Shaping a nanobody against a Spiroplasma zinc ribbon protein

The surface this nanobody covers is a mix of loops and helices, with aromatic and other nonpolar side chains lying among lysines and polar groups. It belongs to a zinc ribbon domain-containing protein from an unclassified Spiroplasma, and the sequence here may be a single domain of that protein.

Target sequence: MSDGNKNYKKCQSCALAINNDKNRGTNEDGTLSAKYCWHCYKNGQFTQPNINCDEMQQISFSFFKKQHPIKAFFFRKSYFKAIAKLSRWMDKNK

Starting nanobody: EVQLVESGGGLVQAGGSLRLFCAASGFTLDFYAMAWLRQAPGKRREWVALITIFGGTEYADSVKDRFTISRDNAKNTVSLQMNSLKPEDTAIYFCARDNNRGYDLWGQGTQVTVSS

Here is the predicted structure of the unmutated complex.
Amino acid sequence: MSDGNKNYKKCQSCALAINNDKNRGTNEDGTLSAKYCWHCYKNGQFTQPNINCDEMQQISFSFFKKQHPIKAFFFRKSYFKAIAKLSRWMDKNK
Amino acid sequence: EVQLVESGGGLVQAGGSLRLFCAASGFTLDFYAMAWLRQAPGKRREWVALITIFGGTEYADSVKDRFTISRDNAKNTVSLQMNSLKPEDTAIYFCARDNNRGYDLWGQGTQVTVSS
């Protein structure tokens, strides 16, 4: 049984912190998403369903860079790797 | 001095197009989801469109495929392109800052009137 409990601390699409419930997205039934933030996921659907991992890495990093420019300068590569490990992007079934 | 100012409203014939603009001052739009809402005479204010910080969009069913929300973070503006306008689109249109719990900043509104 897949367990969709509220145990994720970061959005599994963009890495935004979601341990605060106000940042969570919503499932189709209106309940809070266990996995995704509200910028990425609303009413059971991704707000950008056709975006790929490379595009999400660029967008999410640009947001991170504006908030934390010094960390972004030093940790760009590890940030990109962290995005690629999020569960939205890890399902590589061809 | 944090404010939103809408512009671009006016009178247009049914089937026509109009583009609304929302200019933010006192804060940068980069970190905020933004929405358009509207209120027709005698009706409740209704949500029209949302644009997230990453450019994801969502639309009310009544405007889907006719309206397009977009953001220009460099100009600190959000816009709403409205095509194929109908008399039922007549309303005051409001730009608002969406914090996922509600709207914590509103513009004054801009009137859109669609004549048949």

Residues are numbered sequentially along each chain, without an antibody numbering scheme. All structures and binding effects described here are computed, and none is measured.

The target's loops present Cys14, Trp38, His39, Lys42, Thr47 and Gln48, and its helices present Lys22, Ile59, Phe63, Lys66 and Gln67. The nanobody meets them with its three binding loops, CDR1, CDR2 and CDR3. Every swap is made in the nanobody, and each variant is compared with the baseline, the best design so far.

In CDR2, Phe54 rests against the target's Cys14, Ile59 and Phe63, and its backbone hydrogen-bonds to Gln48. Is the Phe54Leu variant predicted to hold onto the target as well as before? No, far less well. It has no dependable modelled position on the target. Leucine is nonpolar but smaller, and it may fill this spot too loosely in the starting design.

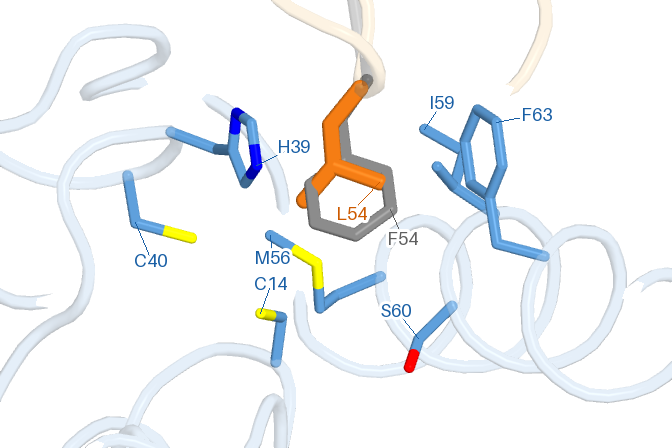
Phe54Leu near the target's Cys14, Ile59 and Phe63, with the old side chain gray, the new one orange and target residues blue. Dashes in these pictures mark polar contacts in a single prediction; the description keeps to bonds found in a majority of the models.

Next door, Thr52 touches the target's His39, and Ile53 touches both His39 and Phe63. Do Thr52Val and Ile53Val together improve predicted binding, or are they a liability? They are a liability, and the docking becomes uncertain. One swap removes a hydroxyl and the other shortens a nonpolar side chain, so either could matter.

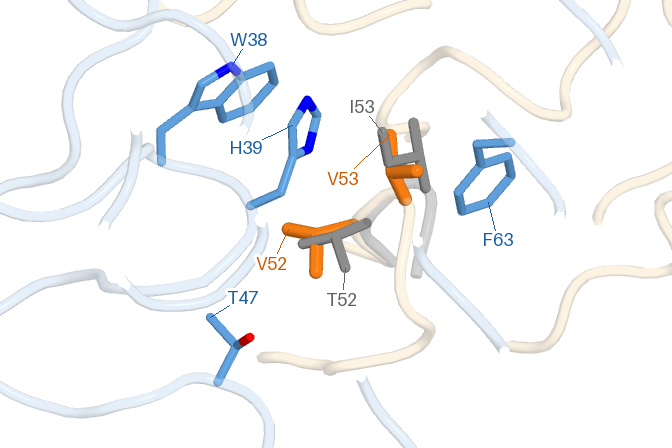
Thr52Val and Ile53Val beside the target's His39 and Phe63.

Glu58, farther along CDR2, lies against the target's Lys42. After Glu58Met, how well is the nanobody expected to bind? Probably better than before. Methionine keeps Lys42 and also reaches Thr47, although the nanobody's Asp30 no longer packs against Lys66. The glutamate makes no salt bridge with Lys42, so a flexible nonpolar chain may use the space better. Met58 joins the baseline.

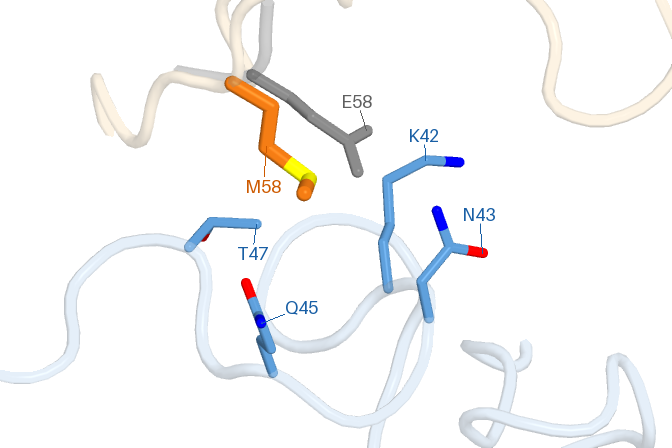
Glu58Met with the target's Lys42 and Thr47.

In this baseline, Asn100 of CDR3 hydrogen-bonds to the backbone of the target's Lys22 and Arg24 and leans on Trp38. Ile53 still meets His39 and Phe63. Does the variant with Ile53Leu and Asn100Thr keep its predicted hold? No, it holds far less well, with no reliable placement. Threonine may be too short for the asparagine's bonds, though leucine's different branching could also contribute.

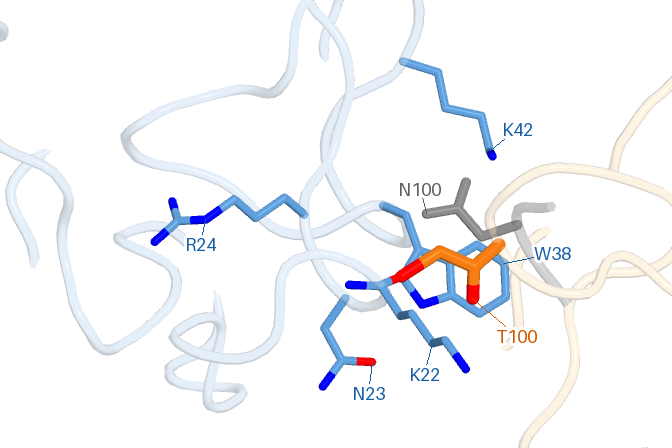
Asn100Thr near the target's Lys22, Arg24 and Trp38.

Phe54 now touches the target's His39 and Cys40 as well as Cys14, Ile59 and Phe63, while Asp98 in CDR3 sits against Trp38. Do Phe54Asn and Asp98Glu help or hurt predicted binding? They hurt badly, leaving no convincing complex. A small polar amide seems ill suited to the largely nonpolar pocket, but the longer acid at 98 may play a part.

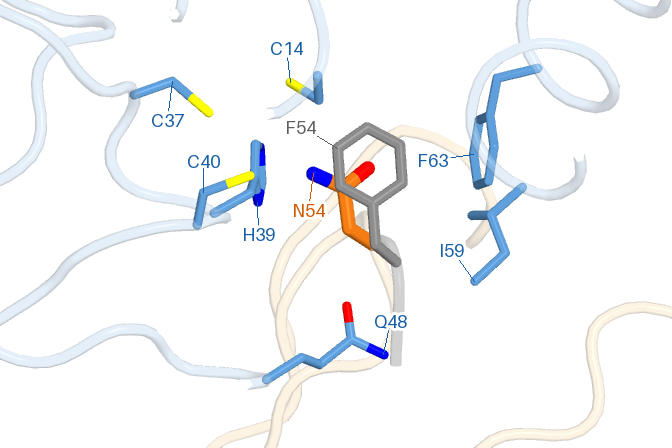
Phe54Asn, laid onto the baseline's pose, among the target's Cys14, Ile59 and Phe63.

Gly56 in CDR2 only grazes the target's Thr47 and Gln48. After Gly56Tyr, what binding should we expect? Probably far weaker than before. The nanobody finds no clear seat on the target. There may be no room for a ring, or the loop may need a backbone shape that glycine adopts most easily.

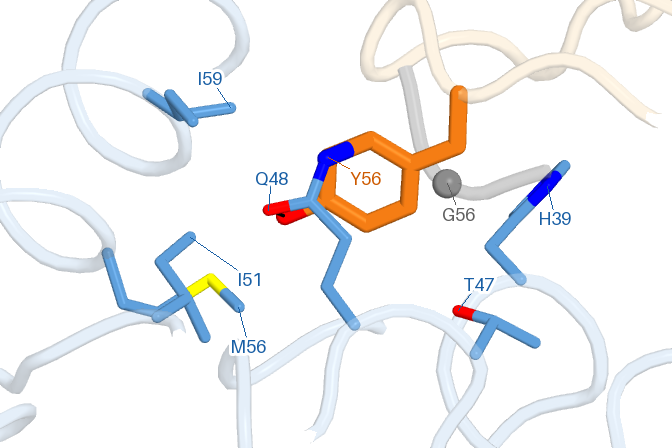
Gly56Tyr beside the target's Thr47 and Gln48.

Leu50 in CDR2 touches the target's Lys42, and Phe54 fills the pocket by Cys14, Ile59 and Phe63. With Leu50Tyr and Phe54Asp, does the modelled nanobody hold on as well? No, far less well, and its position cannot be trusted. Burying a charge among nonpolar groups is usually costly, which makes Asp54 a suspect, although Tyr50 is not tested alone.

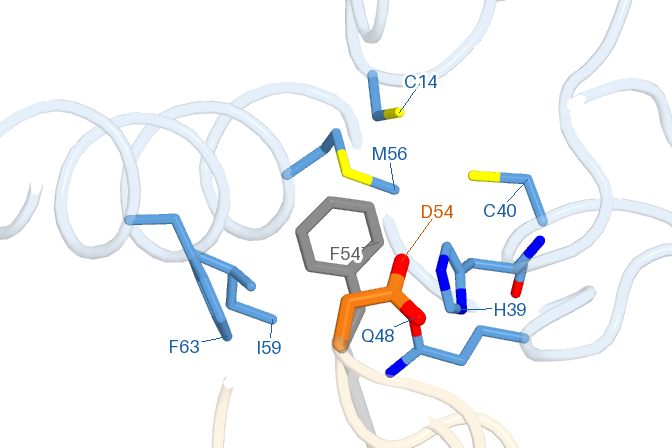
Phe54Asp, placed on the baseline's pose, near the target's Cys14, Ile59 and Phe63.

Phe31 in CDR1 lies along the target's Phe63, Lys66 and Gln67, while Asp98 meets Trp38. Are Phe31Ser and Asp98Leu a predicted gain or a liability? They are a serious liability, and no well-defined complex emerges. Serine cannot cover the helix as a ring does, and leucine adds bulk beside Trp38, so both are plausible causes.

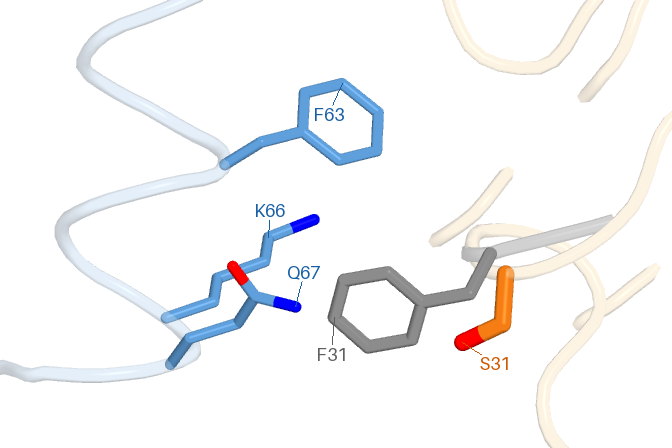
Phe31Ser, overlaid on the baseline's pose, with the target's Phe63, Lys66 and Gln67.

Phe54 sits in the target's Cys14 pocket, and Asn100 bonds to the backbone of Lys22 and Arg24. After Phe54Tyr and Asn100Val, how well does the nanobody bind in the prediction? Probably much less well, with its placement unresolved. Tyrosine adds a hydroxyl that the pocket may not accommodate, and valine's side chain cannot form hydrogen bonds. Their effects cannot be separated.

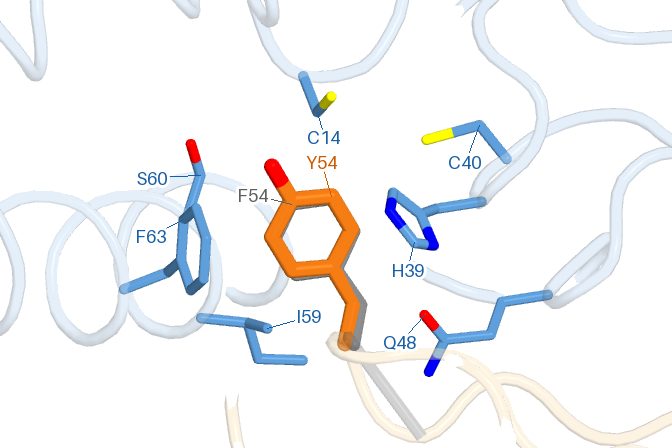
Phe54Tyr among the target's Cys14, Ile59 and Phe63.

Phe31 covers the target's helix around Phe63, and Asn100 touches Trp38 alongside its backbone bonds. Is the variant with Phe31Trp and Asn100Ala expected to hold on as well as before? No, far less well. Its docking is again unreliable. Alanine lacks the bonding amide, and tryptophan may be too large for its place.

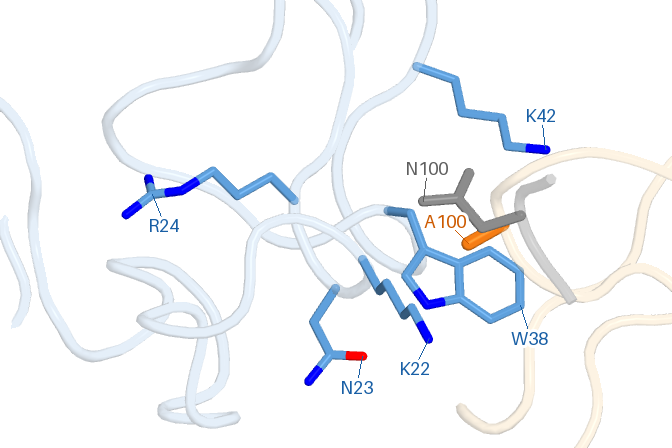
Asn100Ala near the target's Lys22, Arg24 and Trp38.

Asn99 in CDR3 just brushes the target's Trp38, next to Asn100 and its bonds to Lys22 and Arg24. Do Asn99Trp and Asn100Ile improve predicted binding or set it back? They set it far back, and the model settles on no credible arrangement. Two polar side chains become bulky nonpolar ones, which could both crowd the loop and remove its hydrogen bonds.

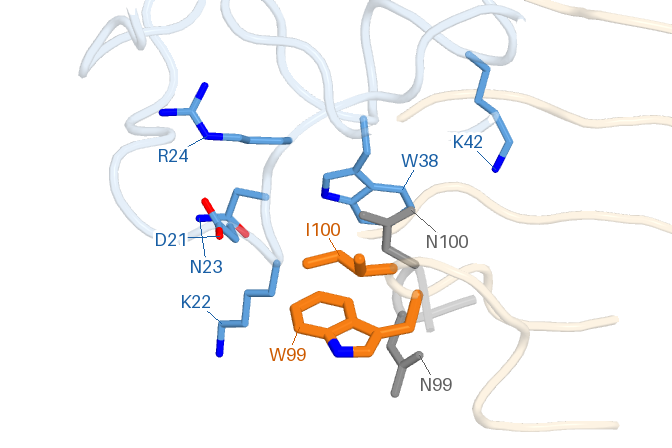
Asn99Trp and Asn100Ile beside the target's Lys22, Arg24 and Trp38.

Back in CDR2, Leu50 touches the target's Lys42, while Thr52 contacts His39 and Thr47 and hydrogen-bonds to the His39 backbone. After Leu50Glu and Thr52Tyr, how well is the nanobody predicted to bind? Probably better than before. Tyr52 gives up that bond but spans Trp38, His39 and Thr47, whereas Glu50 only skims Trp38. Phe54 also trades contact with His39 for Ser60. The ring's wider coverage is a plausible reason, though neither swap is isolated. Both enter the baseline.

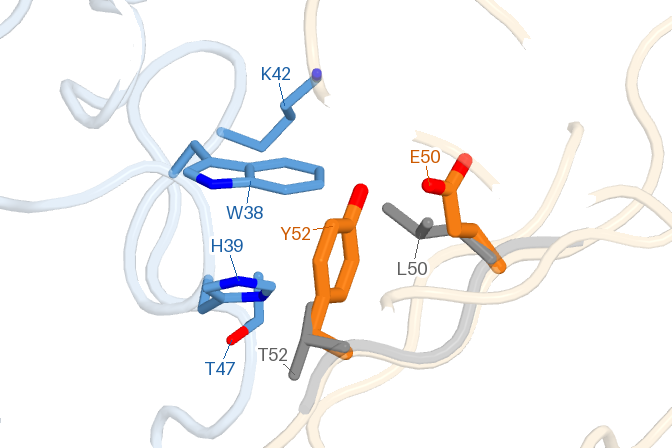
Leu50Glu and Thr52Tyr with the target's Trp38, His39, Lys42 and Thr47.

Tyr52 now lies across the target's Trp38, His39 and Thr47, and Asn100 still bonds to Lys22 and Arg24. Does the variant with Tyr52Phe and Asn100Arg retain its computed hold? No, it holds on less well. Phe52 keeps the same neighbours. Arg100 touches Lys22 and Trp38 and bonds to the Lys22 backbone, but the Arg24 bond is gone. That loss, or the extra positive charge near basic residues, may explain the drop, though the missing tyrosine hydroxyl could matter too.

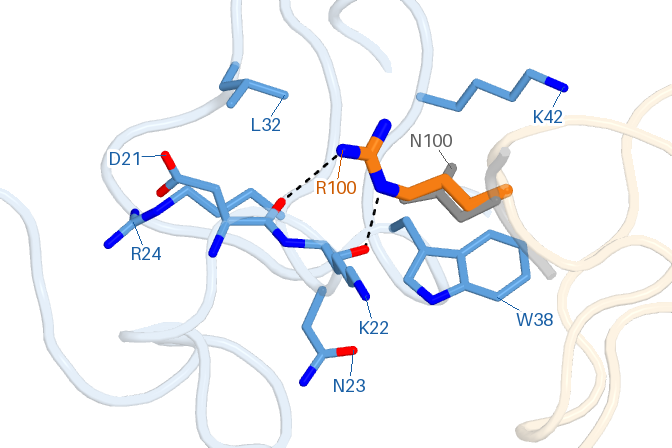
Asn100Arg near the target's Lys22, Arg24 and Trp38.

Near Tyr52 and its contacts with the target's Trp38, His39 and Thr47, Gly56 lightly meets Thr47 and Gln48. Are Tyr52Leu and Gly56Leu predicted to help, or are they a liability? They are a large liability, with no trustworthy fit. Bulk at 56 may be the trouble, as the Gly56Tyr variant suggests, but the ring at 52 is also lost.

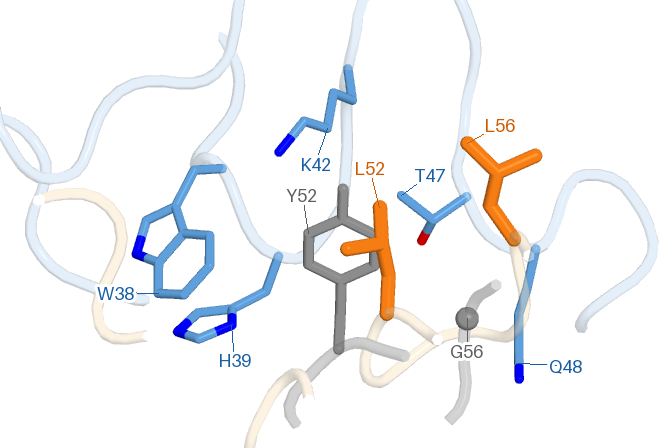
Tyr52Leu and Gly56Leu beside the target's Trp38, His39, Thr47 and Gln48.

Ile53 packs against the target's His39 and Phe63. After Ile53Thr, how does predicted binding compare? It is probably weaker than before. Threonine keeps both neighbours and adds a hydrogen bond to His39. However, Tyr52 loses Trp38 and His39, and Phe54 shifts from Ser60 back to His39. The new bond apparently does not repay the disturbed packing around it.

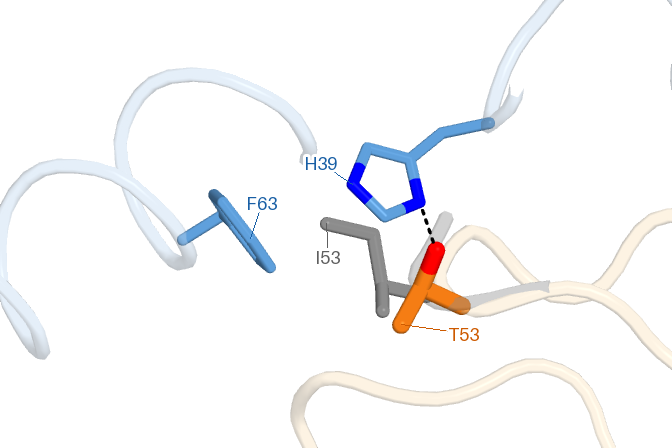
Ile53Thr with the target's His39 and Phe63.

Asn100 links CDR3 to the backbone of the target's Lys22 and Arg24 and touches Trp38. Is the Asn100Pro variant modelled to hold on as well as before? No, far less well. Proline touches Lys22 and Trp38 but makes neither hydrogen bond. This lone swap supports the idea that those bonds matter, although proline also constrains the loop's backbone.

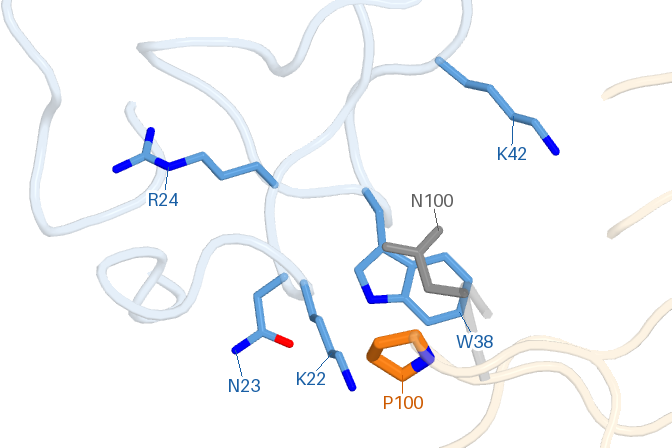
Asn100Pro beside the target's Lys22, Arg24 and Trp38.

Phe54 currently contacts the target's Cys14, Cys40, Ile59, Ser60 and Phe63. Does Phe54Ser improve computed binding, or is it a liability? It is a major liability. Serine keeps the backbone bond to Gln48, touches His39 and hydrogen-bonds to that residue's backbone, but it loses the ring's other contacts. An added polar bond seems a poor exchange for filling the pocket.

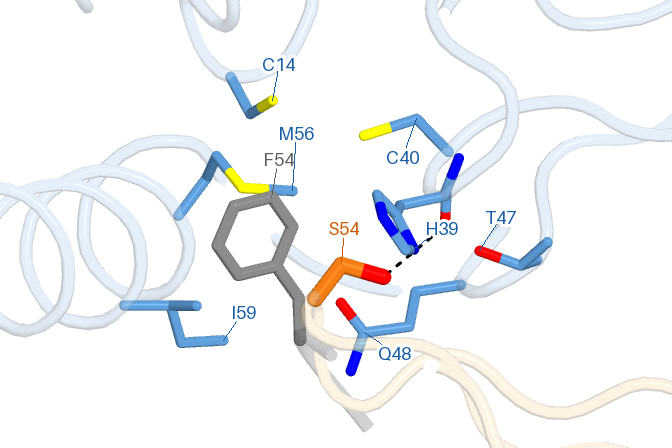
Phe54Ser near the target's Cys14, His39, Gln48 and Ile59.

Phe54 occupies that same pocket, and Asp98 rests on the target's Trp38. After Phe54Leu and Asp98Ser, how well is the nanobody expected to bind? Probably better than before. Leu54 keeps Cys14, Ile59, Phe63 and the backbone bond to Gln48, while letting go of Cys40 and Ser60. Ser98 still touches Trp38. Phe54Leu alone fares very poorly in the starting design, so its effect appears to depend on context. Removing the charge beside Trp38 may help, or the swaps at 50, 52 and 58 may make leucine acceptable. The contacts do not settle this. Leu54 and Ser98 join the baseline.

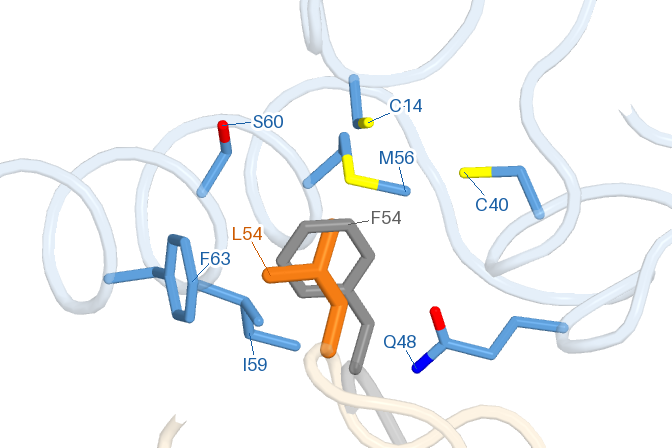
Phe54Leu among the target's Cys14, Gln48, Ile59 and Phe63.

Glu50 makes only glancing contact with the target's Trp38, and Thr57 in CDR2 forms a backbone-to-backbone hydrogen bond with Thr47. Does the variant with Glu50Gln and Thr57Asn keep its predicted hold? No, it holds on less well. Both contacts survive, but Ile53 loses a hydrogen bond from its backbone to His39. A small shift of the loop is possible, though the contacts do not show which swap is responsible.

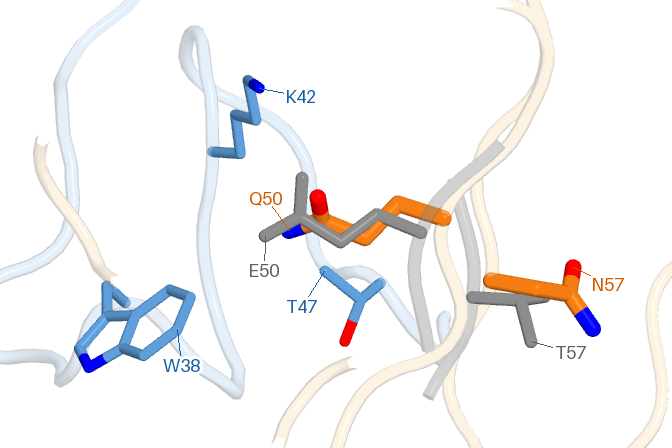
Glu50Gln and Thr57Asn with the target's Trp38, Lys42 and Thr47.

The best design overall carries Leu50Glu, Thr52Tyr, Phe54Leu, Glu58Met and Asp98Ser. It is predicted to bind far better than the starting nanobody, and its interface is modelled with confidence.

Final nanobody: EVQLVESGGGLVQAGGSLRLFCAASGFTLDFYAMAWLRQAPGKRREWVAEIYILGGTMYADSVKDRFTISRDNAKNTVSLQMNSLKPEDTAIYFCARSNNRGYDLWGQGTQVTVSS

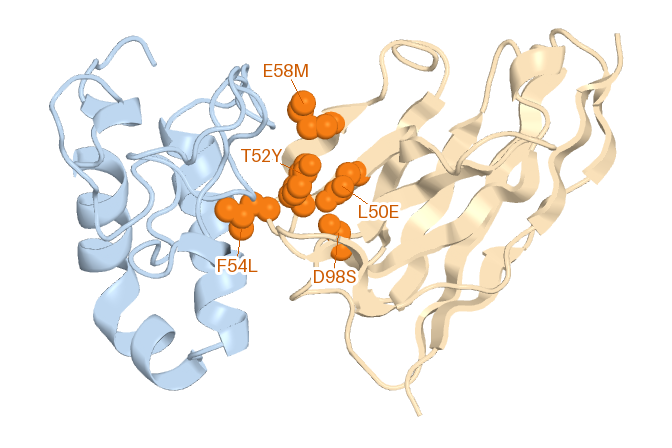
The whole final complex, with the target pale blue, the nanobody pale orange and the side chains that differ from the start as orange spheres.

On this target, the predictions favor a CDR2 that supplies mostly nonpolar packing. Position 54 suits a hydrophobic side chain against the target's Cys14, Ile59 and Phe63, either phenylalanine or, in the final context, leucine. Isoleucine at 53 meets His39 and Phe63, and methionine at 58 meets Thr47. Tyrosine at 52, introduced together with Glu50, covers Trp38, His39, Lys42 and Thr47 in the final model. Backbone hydrogen bonds from positions 53, 54 and 57 tie the loop to the target's His39, Gln48 and Thr47.

In CDR3, the predictions favor asparagine at 100 for bonding to the backbone of the target's Lys22 and Arg24, and a small serine at 98 sits well against Trp38. In CDR1, the final model keeps Phe31 along the Phe63 helix, Ala33 against Trp38 and Asp30 in a salt bridge with Lys66, though none of these is tested alone. The predictions argue against polar or charged side chains at 54, bulk in place of Gly56, replacing Asn100, and giving up packing at 53 or 54 to gain a hydrogen bond.